# Fitting a small β-sheet binder to MinC

The target is the septum site-determining protein MinC from Bacillota, or possibly one domain of it. Its site mixes nonpolar side chains with aspartate-bearing loops, so a binder must cover greasy surface without leaving nearby charges stripped of water and unpartnered. All structures and outcomes here are computed, and none has been tested experimentally.

Target sequence: MTRETVNNSSSTKPSVDSGFPIELEGLVDDNTILVQRTLRSGQSICHDGNVVVMGDVNPGAEIVAAGNIIVMGALRGVVHAGAQGDNDALVLAFRLRPTQLRIANHITRPPEEEESDPDYPEVARIKNDVVTIETFNAQMK

Starting binder, 72 residues: SNPGLYFMVFADNLPEKFKEAEEKGELVVTHISPERDQTVKIYKGKDEEGNYLFIYVKRKGKDFYFFLFKKQ

Backbone model:
């Protein structure tokens, strides 16, 4: 059993916003951690697997994941998926507005574009050696 | 290559794999965010291909389904 269990789980929701694995009640399997809150400026996560964030990732926050990064809200911070060289890693967010996005060894700064009412999430992945961002509104391939 | 993320917007037709994951998986998270008009449910389970996470998101009247596989 190699799951990361951060102590002080009793304060995950009503009392303290420490922003780190303390808020992660669901190490949902050996390879994926769940962040059940918004990551705020100055907070960071480094994990040897997938990271799923239930809230937003604000400017000044950072996620480094060996696997995929999934953000259920707005991703506005700095993210690095596939951080150990996994070119197949993905970054998904319901609003994908990162300060900087890196997958494996490929970095990009997405264009500034206002999304006042997005209907579908956006996905970043490497295609033909280039980080490509697409609005995902069809079934999986 | 590595297992990917499956994603589908539910309209009229939910693939059998997603139905089985929801029915047979263990619900481990329910997260409700009224300010986003969003509910997230996460199930974990195991099939012939290995361990999985099935993630259901209802947001602004739309359903989204993600199938996340554990990498070895």
């Amino acid at each position: 059993m190699t799951r990361e269990t951060v102590n002080n789980s009793s304060s995950t929701k009503p009392s303290v916003d420490s922003g780190f694995p303390i808020e992660l009640e669901g190490l949902v399997d050996d390879n994926t951690i769940l962040v059940q809150r918004t990551l705020r400026s100055g907070q960071s996560i480094c994990h040897d697997g997938n990271v799923v964030v239930m809230g937003d990732v604000n400017p000044g926050a950072e996620i480094v994941a060996a696997g995929n990064i999934i953000v259920m809200g707005a991703l506005r911070g700095v993210v690095h998926a596939g951080a150990q060289g996994d070119n197949d890693a993905l970054v998904l967010a319901f609003r994908l507005r990162p300060t900087q996005l890196r997958i494996a060894n490929h970095i990009t700064r997405p264009p500034e574009e206002e999304e006042s009412d997005p209907d579908y999430p956006e996905v970043a992945r490497i295609k033909n050696d280039v980080v490509t961002i697409e609005t995902f509104n069809a079934q999986m391939k | 290559s590595n297992p990917g993320l499956y994603f589908m917007v539910f309209a009229d037709n939910l693939p059998e794999k997603f139905k089985e994951a929801e029915e047979k998986g263990e619900l481990v998270v329910t997260h409700i965010s009224p300010e986003r008009d969003q509910t997230v449910k996460i199930y974990k389970g195991k099939d012939e291909e290995g361990n999985y996470l099935f993630i259901y998101v209802k947001r602004k009247g739309k359903d989204f389904y993600f199938f996340l596989f554990k990498k070895q």

The binder presents a five-stranded sheet to the site. Each step makes two replacements in the template, the best design so far. Target residues are labelled as MinC's; all others belong to the binder.

## The first strand and the C-terminal hairpin

Step 1 is Y6I+K71Q. Y6, in the first strand, rests against MinC M140, and K71, in the fifth, forms a salt bridge with MinC D86. Predicted affinity is essentially unchanged, and the template stays. I6 still meets the methionine and Q71 hydrogen-bonds to the aspartate, so each seems an adequate substitute, although F66 loses MinC F94.

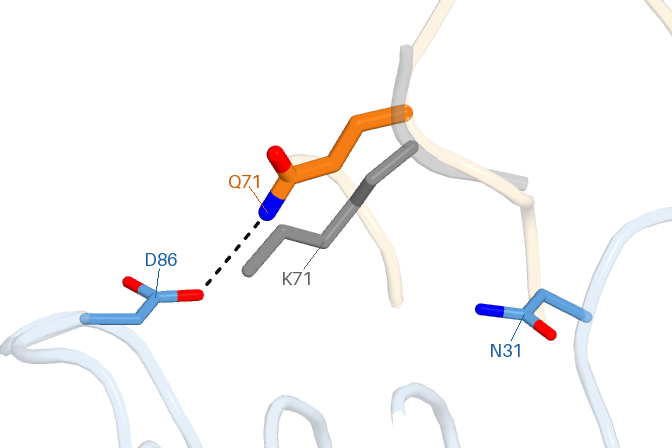
K71Q beside MinC N31 and D86, with the old side chain gray, the new one orange and target residues blue. Dashes in these pictures mark polar contacts in a single prediction; the text follows the consensus of the predictions, so the two can differ.

Step 2 tries L5M+R59Q. L5 lies against MinC I70 and L90; R59, in the fourth strand, lies on MinC F94, near the like charge of MinC R95. The variant is predicted to bind more tightly and becomes the template. The binder shifts: M5 meets MinC G67, Q59 keeps the phenylalanine contact, and Y6 now hydrogen-bonds to MinC D29 and, through its backbone, to MinC N68. K60 loses its salt bridge to MinC D117. Relief of charge repulsion and the new anchoring of the first strand are both plausible contributors.

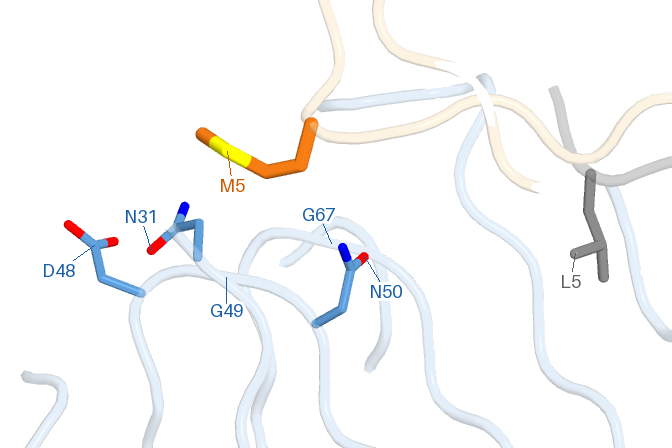
L5M near MinC N31, N50 and G67, with the earlier binder superposed on the variant's pose.

In step 3, Q59R+K71R, the glutamine is on MinC F94, while K71 has no consistent partner in this pose. Predicted affinity falls, so neither replacement is kept. R59 gains a salt bridge to MinC D117 but is again close to MinC R95, and R71 finds no steady contact. The pose moves, weakening the first strand's hold. This fits a preference for a neutral residue at 59, without isolating it.

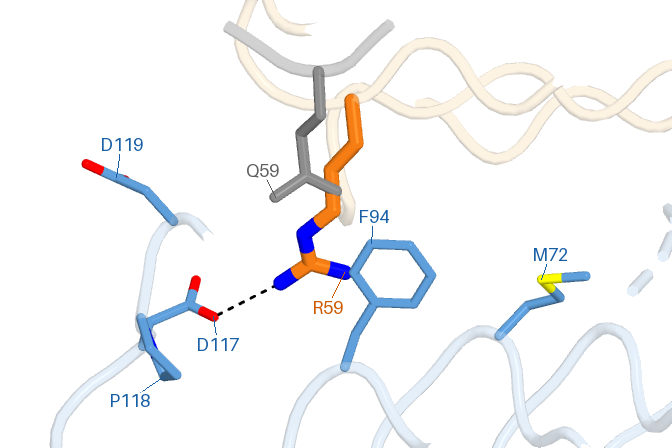
Q59R among MinC M72, F94, D117 and D119.

## The middle of the sheet

Step 4 makes V29I+L68R. V29, in the second strand, touches MinC L34, and L68, in the fifth, touches MinC I70. The result is expected to be a weaker binder and is set aside. I29 keeps its leucine contact, but R68 has no stable partner, and the shifted binder loses the bond from Y6 to MinC D29. Putting a charge where leucine met nonpolar surface is the likelier cost.

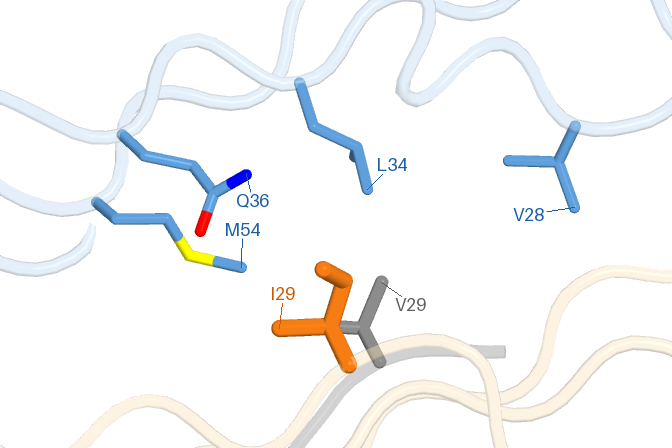
V29I with MinC V28, L34, Q36 and M54.

Step 5 brings H31M+F64L. H31, in the second strand, sits on MinC M54, while F64, in the fifth, spans MinC F94, Y120 and P121. Here predicted affinity falls steeply, and the template stands. M31 touches MinC Q36 and M54, but L64 no longer reaches MinC Y120, and the first strand loses contacts as the pose changes. Leucine may be too small for a patch of rings that suits a flat aromatic partner.

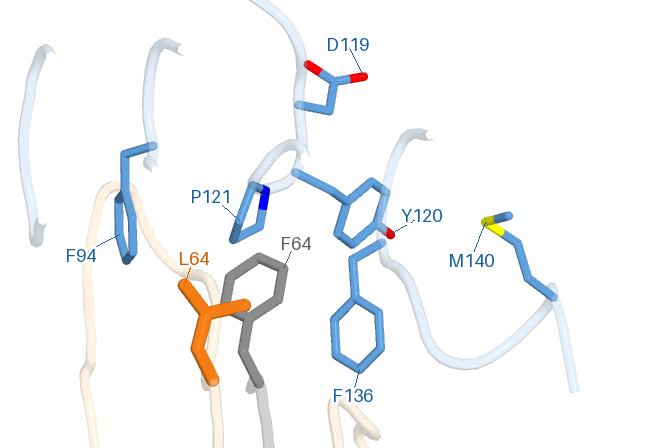
F64L facing MinC F94, Y120 and P121.

Step 6 is V40M+K62G. V40, in the third strand, fits against MinC M54 and M72, and K62 lies along MinC Y120 at the start of the fifth. By the model, this variant is far less likely to bind, and it is dropped. It has no reliable placement, so there are no new contacts to read. Methionine could crowd the valine's space, while glycine removes a side chain and tends to destabilize strands.

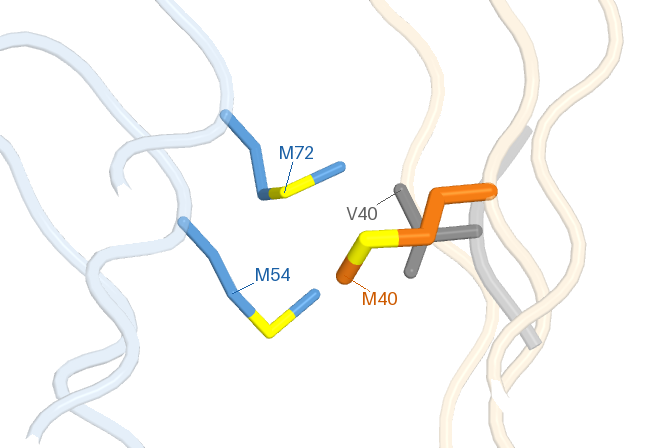
V40M beside MinC M54 and M72.

Step 7 combines N2T+V29A. N2, in the N-terminal loop, hydrogen-bonds to MinC D86, and V29 meets MinC L34. The pair is inferior by the score and is not retained. T2 and A29 only graze the target. In the altered pose F7 finds MinC L90 and L92, but Y6 loses its hydrogen bonds. The new side chains probably reach too little of the surface.

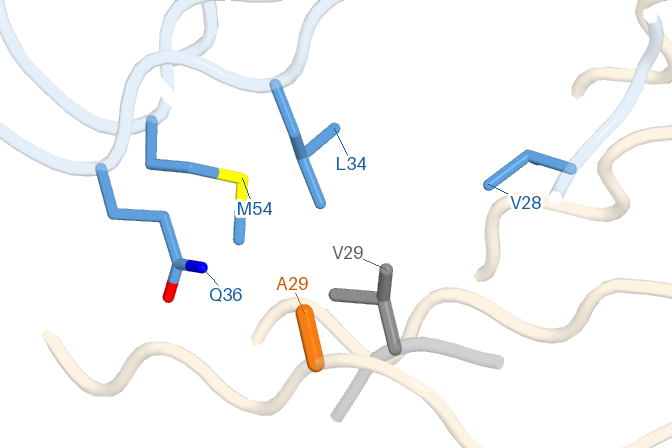
V29A with MinC V28, L34, Q36 and M54.

Step 8, Q38Y+K44H, changes both ends of the third strand. Q38 hydrogen-bonds to the backbone of MinC M72, and K44 lies against MinC D29. The variant is predicted to bind much more weakly, leaving the template in place. The model cannot settle on a pose. Losing the glutamine's amide, or a positive charge beside an acidic loop, could each matter.

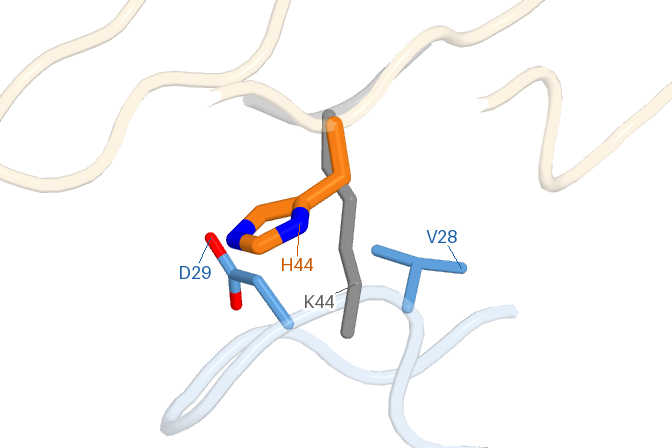
K44H near MinC V28 and D29, with the variant superposed on the template's pose.

## The loop before the third strand and the adjoining sheet

Step 9 tests R36Y+Q59L. From its loop, R36 hydrogen-bonds to the backbone of MinC M54 and M72 and pairs with MinC D56; Q59 rests on MinC F94. Predicted affinity drops sharply, and both replacements are discarded. The binder moves, with Y36 merely brushing MinC R95 and L59 still on the phenylalanine. The rigid tyrosine may fit this loop poorly, or leucine may be ill suited to the charged surroundings of position 59.

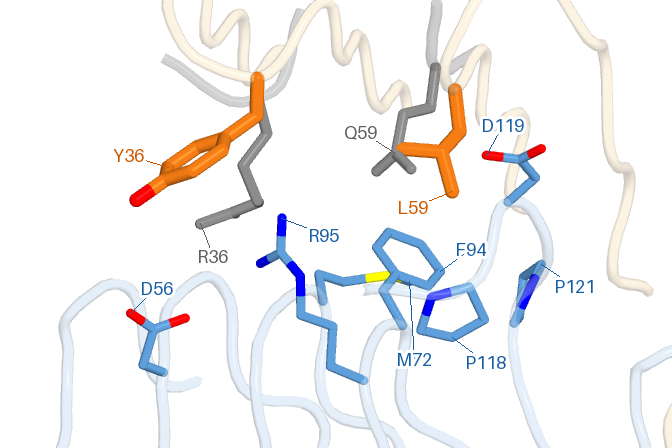
R36Y+Q59L with MinC D56, M72, F94 and R95.

Step 10 is I42V+Q59L. I42, in the third strand, makes only glancing contact with MinC L34 and M54, and Q59 again starts on MinC F94. This is expected to be a much weaker binder, so the template holds. V42 settles against MinC L34 and L59 keeps its contact, but the pose shifts and Y6 leaves MinC D29. Q59L is common to this loss and the previous one, which casts suspicion on it, though it is never tested alone.

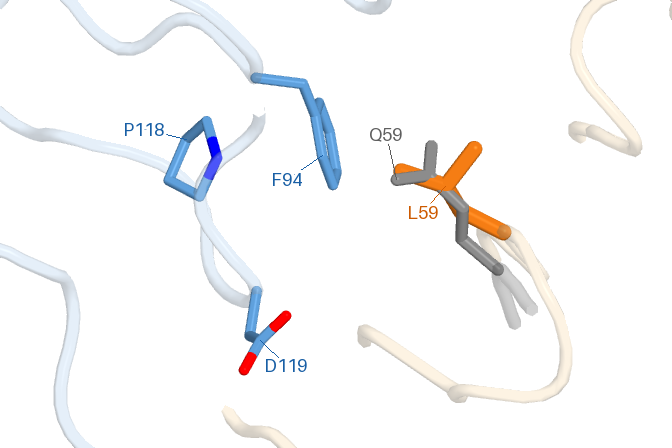
Q59L near MinC F94, P118 and D119.

Step 11 introduces I42F+L53F. I42 skims MinC L34 and M54, while L53, in the fourth strand, contacts MinC V28 and T32. The design is far inferior by the score and goes no further. No dependable complex emerges. Two bulky rings on neighbouring strands may be more than this part of the interface can hold.

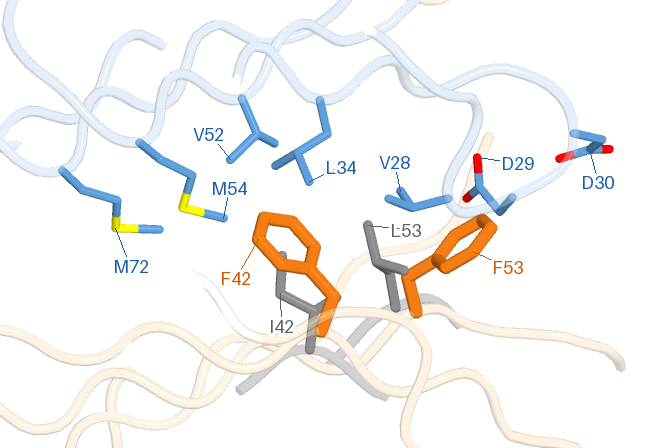
I42F+L53F near MinC V28, L34 and M54, with the variant superposed on the template's pose.

In step 12, H31V+L53R, the histidine starts on MinC M54 and the leucine on MinC V28 and T32. The variant is predicted to bind more weakly and is passed over. V31 keeps the methionine contact, while R53 turns to MinC L27 and forms a salt bridge with MinC D29. The pose shifts and Y6 loses that same aspartate, suggesting that the arginine competes with an existing interaction.

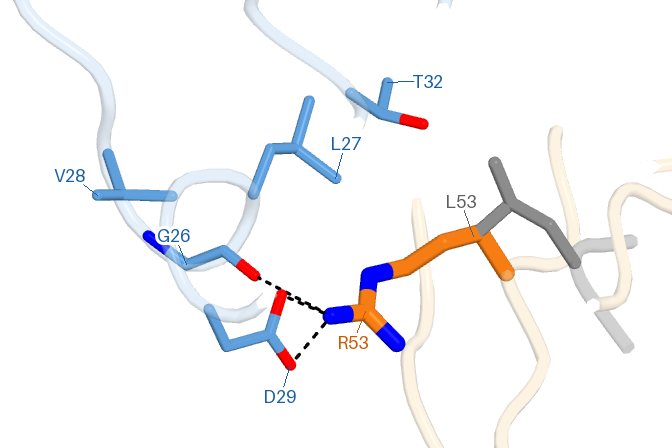
L53R among MinC L27, V28, D29 and T32.

## The N-terminal edge and its partners

Step 13 makes N2F+A21V. N2 hydrogen-bonds to MinC D86, and A21, in the binder's helix, has no regular contact with the target. Predicted affinity rises, and this becomes the template. F2 spreads across MinC Q84, G85 and D86, although M5 loses MinC G67. Glycine leaves a loop's backbone exposed, offering a plausible resting place for a ring. V21 stays off the interface, but an effect through the binder's fold cannot be excluded.

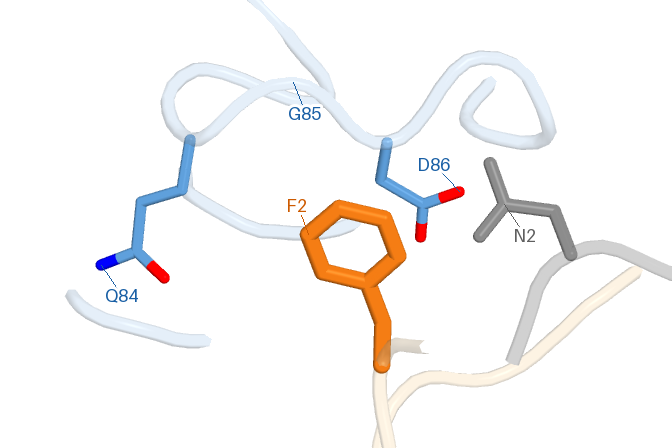
N2F over MinC Q84, G85 and D86, with the earlier binder superposed on the variant's pose.

Step 14 is M5L+R36M. M5 now touches MinC A66, while R36 hydrogen-bonds to the backbone of MinC M54 and M72 and lies against MinC G73. The variant is expected to be a stronger binder, and both replacements carry forward. L5 contacts MinC A66 and D86, whereas M36 only brushes MinC M72 and G73. These contacts do not readily explain the gain. They do suggest that the arginine's bonds are dispensable, and leucine's return leaves methionine's part in step 2 doubtful.

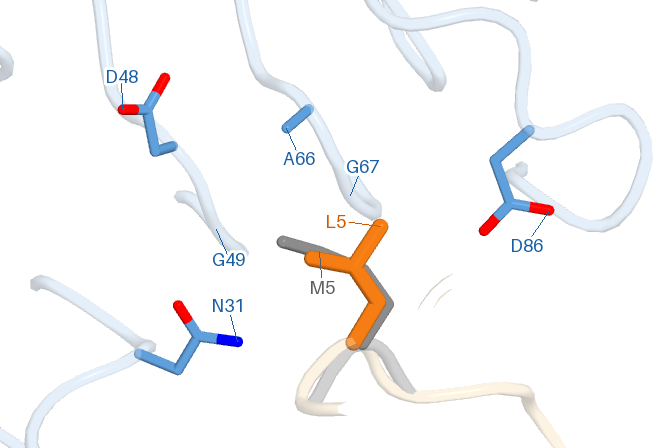
M5L near MinC A66, G67 and D86.

Step 15 tries F2Y+M8F. F2 covers MinC Q84, G85 and D86, and M8, in the first strand, lies on MinC L90 and L92. The model makes this variant much less likely to bind, and the template is unchanged. Y2 relocates to MinC D48, while F8 adds MinC I70 to the two leucines. As the pose shifts, G4 loses its backbone bond to MinC N31 and Y6 its bond to MinC D29. Either the added hydroxyl or the bulkier residue at 8 may displace the strand.

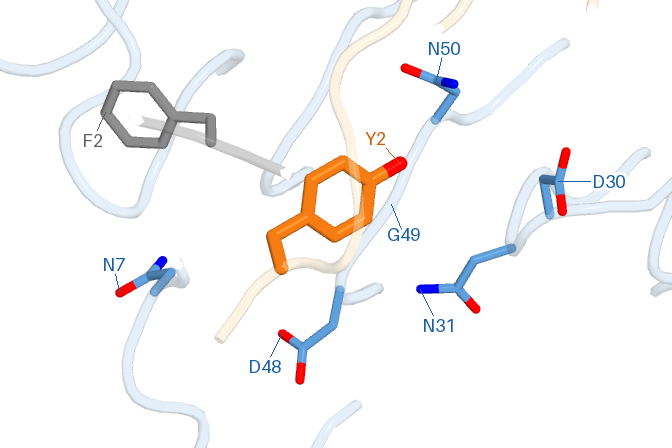
F2Y near MinC N31, D48 and N50, with the earlier binder superposed on the variant's pose.

Step 16 pairs Y6F+Q38S. Y6 hydrogen-bonds to MinC D29, rests on MinC N50 and makes a backbone bond to MinC N68; Q38 bonds to the backbone of MinC M72. Predicted affinity falls a long way, and neither is adopted. In the shifted complex F6 hardly touches the asparagines, and S38 has no lasting contact. Phenylalanine lacks the hydroxyl and serine probably lacks the reach, so two polar anchors go together. Y6 was replaceable in step 1, but there it faced a methionine.

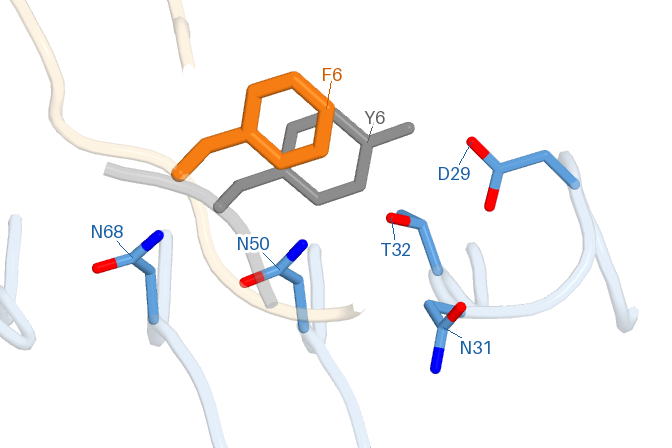
Y6F among MinC D29, N50 and N68.

## What this surface asks of a binder

The best design comes from step 14 and differs from the start by N2F+A21V+R36M+R59Q. It is predicted to bind far more tightly than the starting binder, with a confidently modelled interface.

Final sequence: SFPGLYFMVFADNLPEKFKEVEEKGELVVTHISPEMDQTVKIYKGKDEEGNYLFIYVKQKGKDFYFFLFKKQ

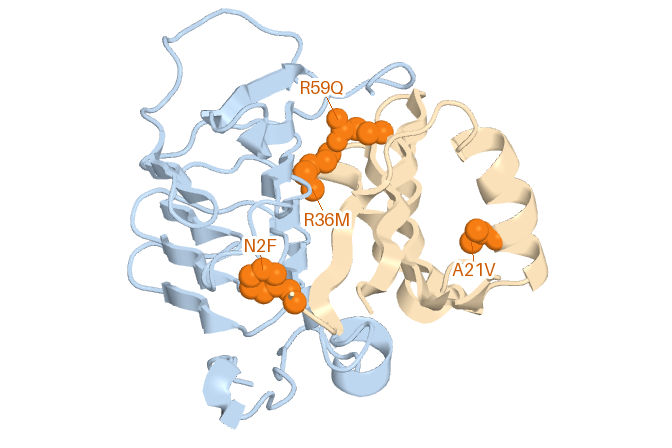
The final complex, with MinC pale blue, the binder pale orange and side chains that differ from the start as orange spheres.

Because replacements came in pairs, preferences at single positions remain inferences. The predictions favor a first strand held by polar bonds: G4 to MinC N31, and Y6 to MinC D29 and N68. Around it, F2 covers the MinC Q84–D86 loop, M8 lies on MinC L90 and L92, and F10 reaches MinC F136 and M140.

Across the middle, they favor moderate aliphatic side chains at 29, 40, 42 and 53, facing MinC V28, T32, L34, M54 and M72. H31 bonds to MinC Q36, and Q38 to the target's backbone. Aromatic F64 and F66 suit the patch around MinC F94, with neutral, polar glutamine at 59. Lysines at 60, 70 and 71 meet MinC aspartates at the rim.

The predictions argue against crowding the central strands, shrinking F64, putting arginine at 53, 59 or 68, and stripping the polar groups from 6 and 38. Above all, they disfavor new contacts gained at the cost of the first strand's position, which loosens in many of the variants predicted to be weaker.